# Nanobody mutants against an NYN domain-containing protein

Target, an NYN domain-containing protein: MNNNSETKLVMLIDWQNINTYCYPNKVNLDSIIEQARTWGDLRHSIAFSGFEDKNGGMVRRLHSKSIEPRFTLTKQIKPKNGSRPRIKNAADIHLAVAAMSISHSSPGVSGFVIVSGDGGFLPLIRELKLLGNRVYVISPSPKSTQKALYQEVDGLAYYSELDGEEE

Starting nanobody, numbered sequentially along the chain: QVQLVESGGGLVQAGGTLKLSCAASGSISRLDRMAWYRQAPGKQRELVASIWSTGYINYADSVKGRFTISKDNAENTLYLRMNSLKPEDTAVYYCKALLAGPGRSETYWGQGTQVTVSS

Every structure and effect described here was predicted by computation rather than measured.

## W52F + Y56F

Computed binding fell sharply with W52F + Y56F in CDR2. W52 had rested against target S31, E34, Q35, T38 and L162, while Y56 hydrogen-bonded to target D30. Phenylalanine is smaller than tryptophan and lacks tyrosine's hydroxyl, so either loss could have loosened the hold on this helix. The starting nanobody remained the working design.

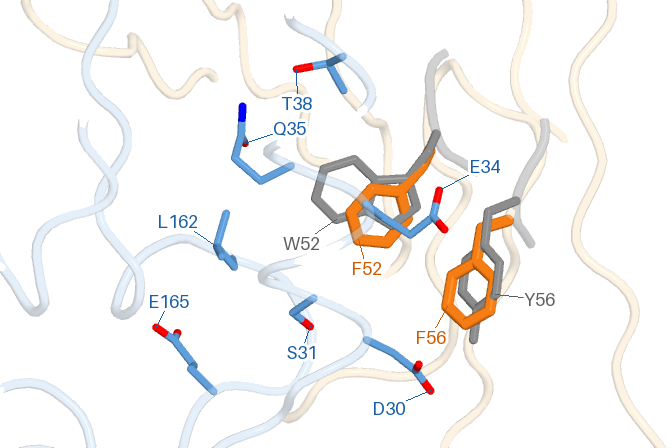
W52F + Y56F near target D30, E34, Q35 and T38, with old side chains gray, new ones orange and target residues blue. These views use one predicted model apiece and draw its polar contacts as dashes; the text goes by what most predictions agree on, which may be fewer bonds.

## G101E + G103M

The CDR3 mutant G101E + G103M was expected to be a much weaker binder and was dropped. G101 had only grazed target D154, G155 and L156, and G103 target Y150, V153 and L156. Glutamate may have been repelled by D154, or the loop may have needed glycine's flexibility at 101.

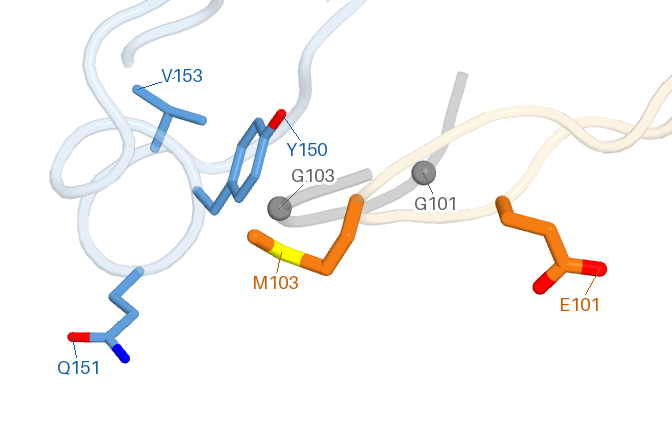
G101E + G103M beside target Y150, Q151 and V153.

## D32L + S53T

D32L + S53T was computed to be strongly unfavorable and was not kept. D32 in CDR1 had leaned on target T38, which S53 in CDR2 scarcely reached. Losing a polar group or adding a branched side chain could have disturbed this spot, but no reliable complex emerged to show how.

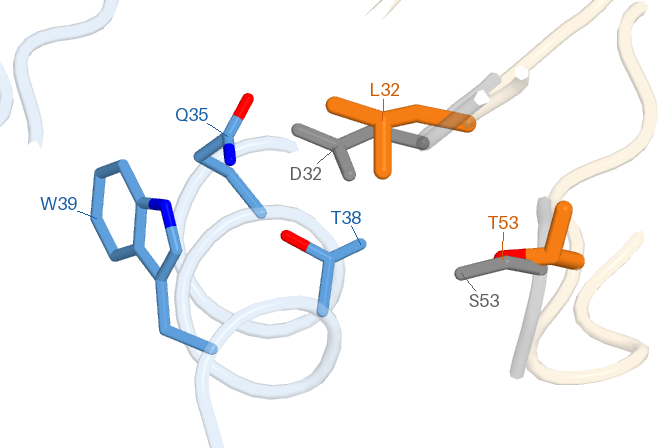
D32L + S53T with target Q35, T38 and W39.

## S53Y + L98Y + G103K

With S53Y + L98Y + G103K, computed binding went up, and this mutant became the working design. In CDR3, where glycine had made little contact, K103 lay against target Y150, hydrogen-bonded to the backbone of Y150, Q151 and V153, and paired its own backbone with L156. Lysine's long, positive side chain suits exposed carbonyl oxygens. Binder Y53 gained a hydrogen bond to target N2, while Y98, like the leucine before it, only brushed the target.

The nanobody also shifted, forming a salt bridge from its R33 to target D163 and losing the backbone bond from its S105 to target L156. No single mutation could be credited.

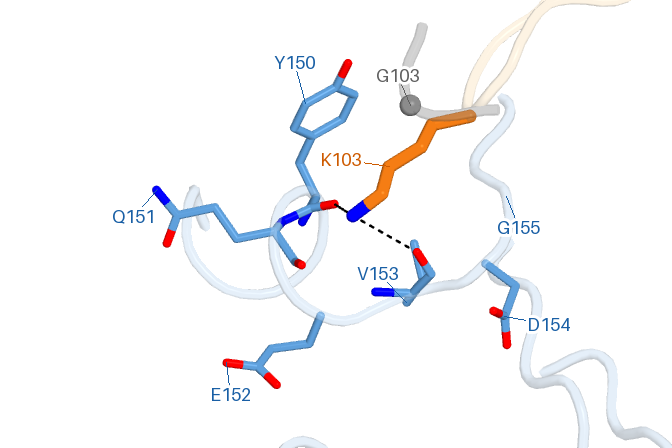
G103K beside target Y150 through G155, with the old binder laid onto the new pose.

## D32N + K103G

D32N + K103G sent computed binding far down, leaving the working design unchanged. Glycine removed the side chain that had reached the target backbone around Y150, and asparagine removed a charge beside target T38. The lysine's lost bonds were a plausible cause, though D32N may have contributed.

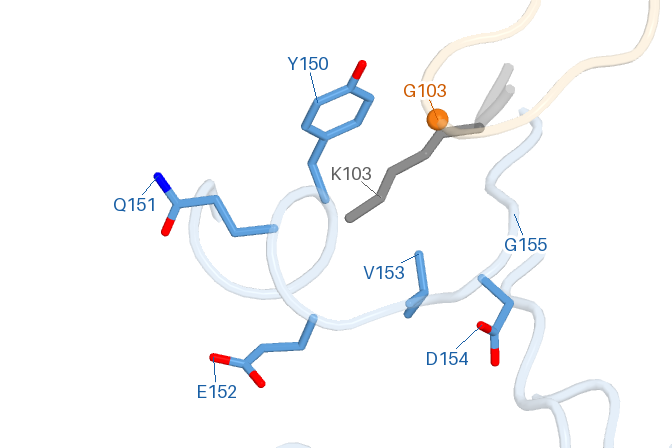
K103G near target Y150, Q151 and V153, overlaid on the earlier pose.

## W52Y + G101L

A far weaker binder was predicted for W52Y + G101L, which was set aside. W52 had covered target E34, Q35 and T38 and hydrogen-bonded to D163, a span tyrosine might not match. Binder G101 had no consistent contact, so any cost there may have come from crowding or altered loop shape.

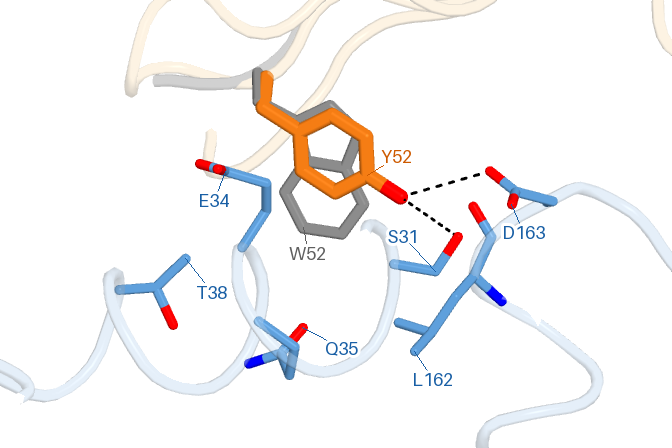
W52Y among target E34, Q35, T38 and D163.

## D32Y + R33Q + Y53R

The combination D32Y + R33Q + Y53R was computed to be highly unfavorable and was discarded. Glutamine could not keep the salt bridge from R33 to target D163, tyrosine added bulk beside target T38, and arginine replaced the residue bonded to target N2. Without a dependable model of the complex, the cause stayed open.

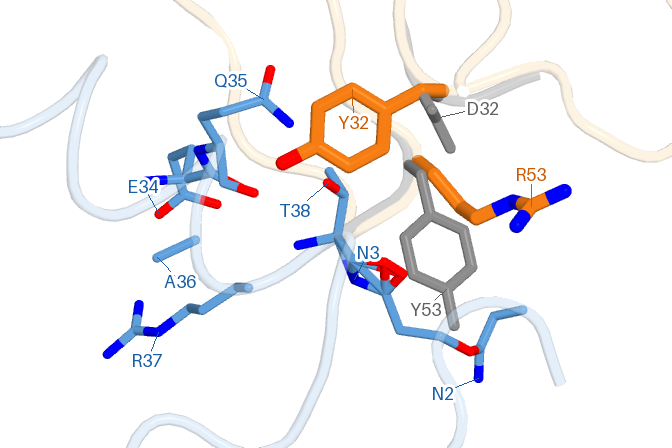
D32Y + Y53R near target N2, Q35 and T38, overlaid on the earlier pose.

## R33F + N58K

R33F + N58K was expected to give a stronger binder and was carried forward as the working design. In CDR1, F33 gave up arginine's salt bridge and settled against target L162 and D163. In CDR2, where asparagine had simply touched target D163, K58 formed a salt bridge with it and hydrogen-bonded to its backbone and to target N28 and S31. The lysine seemingly took over the charge pairing while the ring supplied a nonpolar partner for leucine, although neither mutation was tried alone.

As the nanobody repositioned, its D32 bonded to target Q35, and its framework Y37 to the backbone of target L162 and G164. Binder K103 lost its hold on target Y150 and Q151.

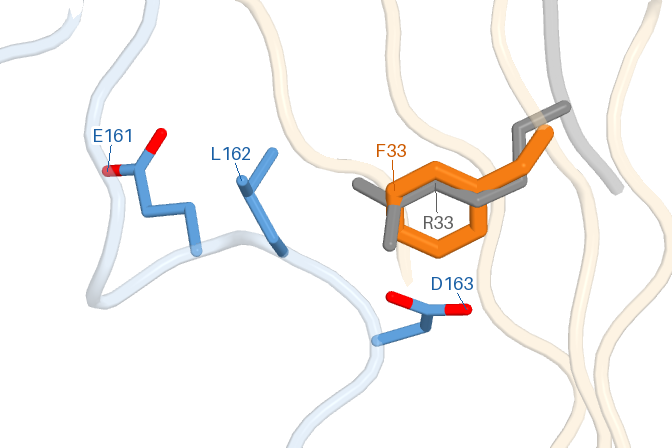
R33F beside target E161, L162 and D163.

## A100W + G101S + P102L

Computed binding dropped steeply for the CDR3 mutant A100W + G101S + P102L, and it was rejected. A100 had nestled against target W39 and A157, G101 had shared a backbone hydrogen bond with target L156, and P102 had made only glancing contact. Tryptophan may have been too large, and replacing glycine and proline may have reshaped the loop.

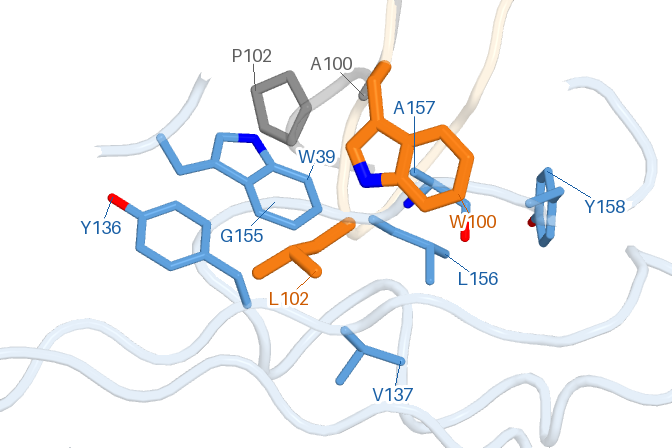
A100W + P102L near target W39, L156 and A157, overlaid on the earlier pose.

## T54Y + Y98F + K103L

T54Y + Y98F + K103L was predicted to bind much more weakly and went no further. T54 had hydrogen-bonded to target E34 and sat against R37 and T38, where a ring might not fit. Binder Y98 by now lay across target A157, E161 and L162 and bonded to the backbone of Y158, presumably through the hydroxyl that phenylalanine lacks. K103 had little contact left to lose.

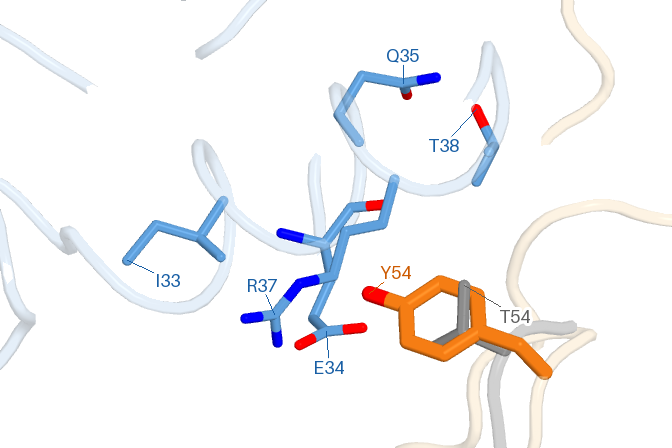
T54Y beside target E34, R37 and T38, overlaid on the earlier pose.

## W52F + Y98L + K103G

The computed effect of W52F + Y98L + K103G was very unfavorable, so the working design stood. Phenylalanine could not reproduce the hydrogen bond from W52 to target D163, nor leucine the reach of Y98 toward target Y158. Shrinking both aromatics probably cost surface contact as well.

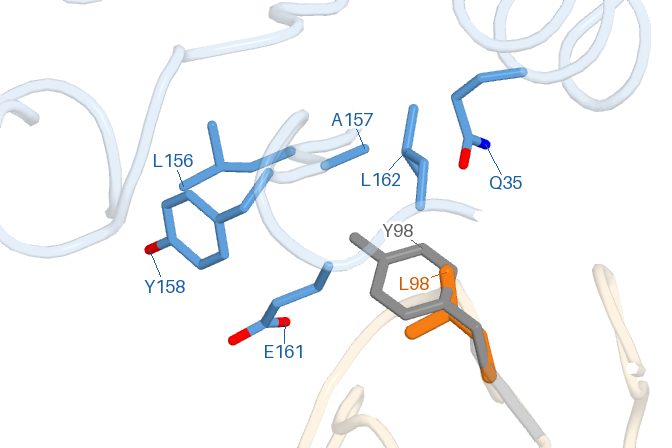
Y98L near target A157, Y158 and E161, overlaid on the earlier pose.

## W52Y + K103G

For W52Y + K103G, computed binding went down greatly, and neither mutation was retained. Since K103 only skimmed target Y150 and L156, the loss of tryptophan between the target helix and D163 was the likelier cause. Every mutant replacing W52 had fared badly, though always alongside other changes.

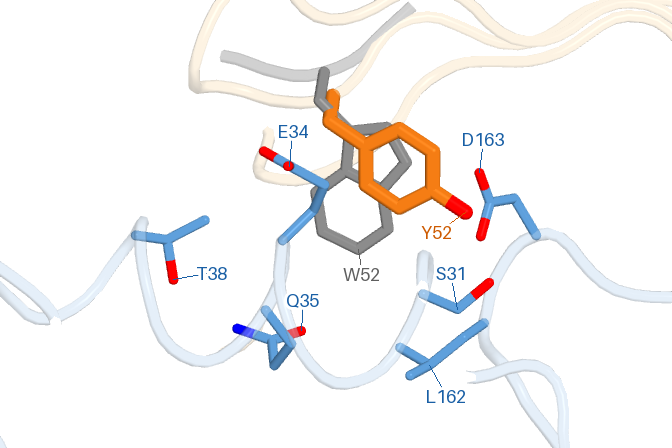
W52Y near target E34, T38 and D163, overlaid on the earlier pose.

## S50V + K58R + S105F

S50V + K58R + S105F gave a much weaker expected binder and was left behind. S50 had hydrogen-bonded to target D163, and S105 to target E161 while resting on Y158. Valine and phenylalanine put nonpolar bulk where hydroxyls had suited these acids. Arginine kept the charge of K58 but perhaps not its fit among target N28, S31 and D163.

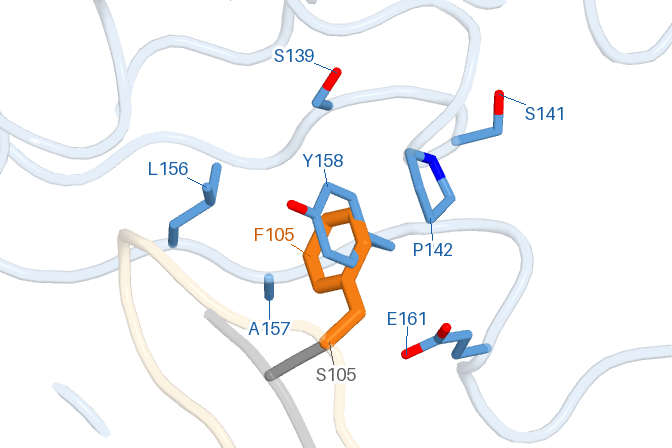
S105F near target P142, Y158 and E161, overlaid on the earlier pose.

## D32L + Y56H + G101L

A large fall in computed binding followed D32L + Y56H + G101L, which was not adopted. L32 still met target T38 but lacked aspartate's bond to Q35. H56 kept none of tyrosine's contacts with target D30 and E34, and L101 lost the backbone bond to target L156, merely brushing W39. The nanobody moved, taking its F33 and L47 off target D163. New contacts, including a bond from Y98 to target Q35, apparently did not compensate.

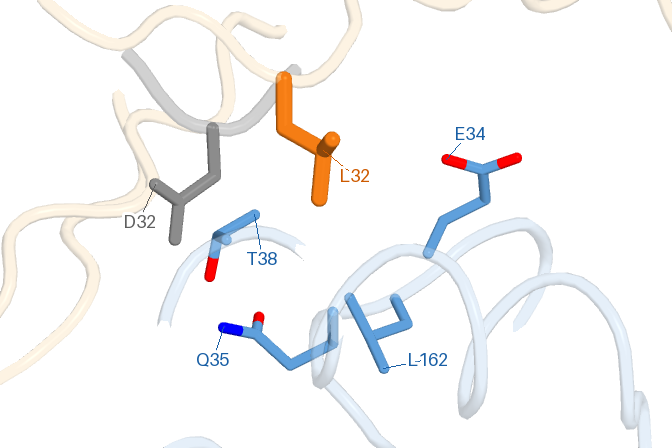
D32L with target E34, Q35, T38 and L162.

## Y98L + K103H

Y98L + K103H was computed to be markedly unfavorable and was also dropped. Leucine removed the ring and hydroxyl that had engaged target A157, Y158, E161 and L162, whereas histidine replaced a lysine making little contact. This pointed to Y98, but every mutant that replaced it also changed K103, so a role for the lysine could not be excluded.

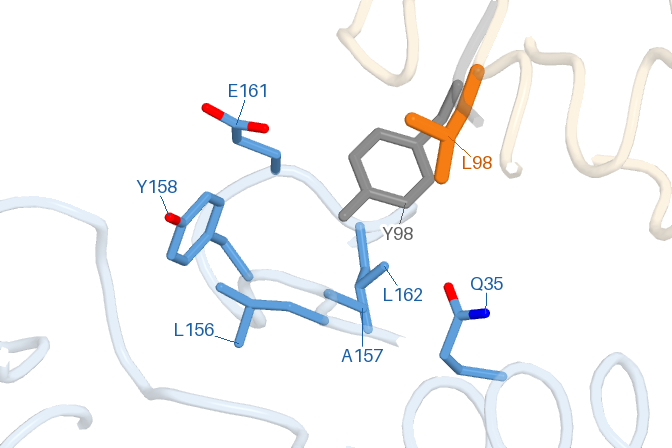
Y98L beside target A157, Y158, E161 and L162, overlaid on the earlier pose.

## R33F + S53Y + N58K + L98Y + G103K

The best design overall carried R33F + S53Y + N58K + L98Y + G103K. It was expected to be a far stronger binder than the starting nanobody, and its interface was modelled with confidence.

Final sequence: QVQLVESGGGLVQAGGTLKLSCAASGSISRLDFMAWYRQAPGKQRELVASIWYTGYIKYADSVKGRFTISKDNAENTLYLRMNSLKPEDTAVYYCKAYLAGPKRSETYWGQGTQVTVSS

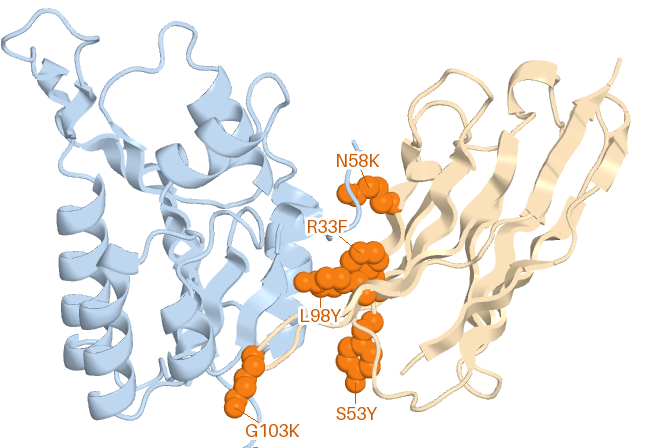
The final complex, with the target pale blue, the binder pale orange and side chains that differ from the start as orange spheres.

## What the predictions favored

Along the target helix from D30 to T38, the predictions favored large aromatics able to hydrogen-bond, binder W52 and Y56, flanked by the small polar D32 and T54. Around the target's acidic tail, they favored a positive K58 and a small hydroxyl at S50 facing D163, a nonpolar F33 against L162, and the hydroxyls of S105 and T107 facing E161. Against target L156 to Y158, the preferred CDR3 offered tyrosine at 98, a compact alanine at 100 and a backbone-bonded glycine at 101. Binder Y53 and K103 arrived with a predicted gain but made no firm contact in the final complex, leaving their value uncertain.

The predictions disfavored mutants that shrank binder W52 or Y98, removed hydrogen-bonding groups facing the target's acids, or added bulk at binder positions 100 to 102. Because mutations always came in combination, each single-position preference remained an inference.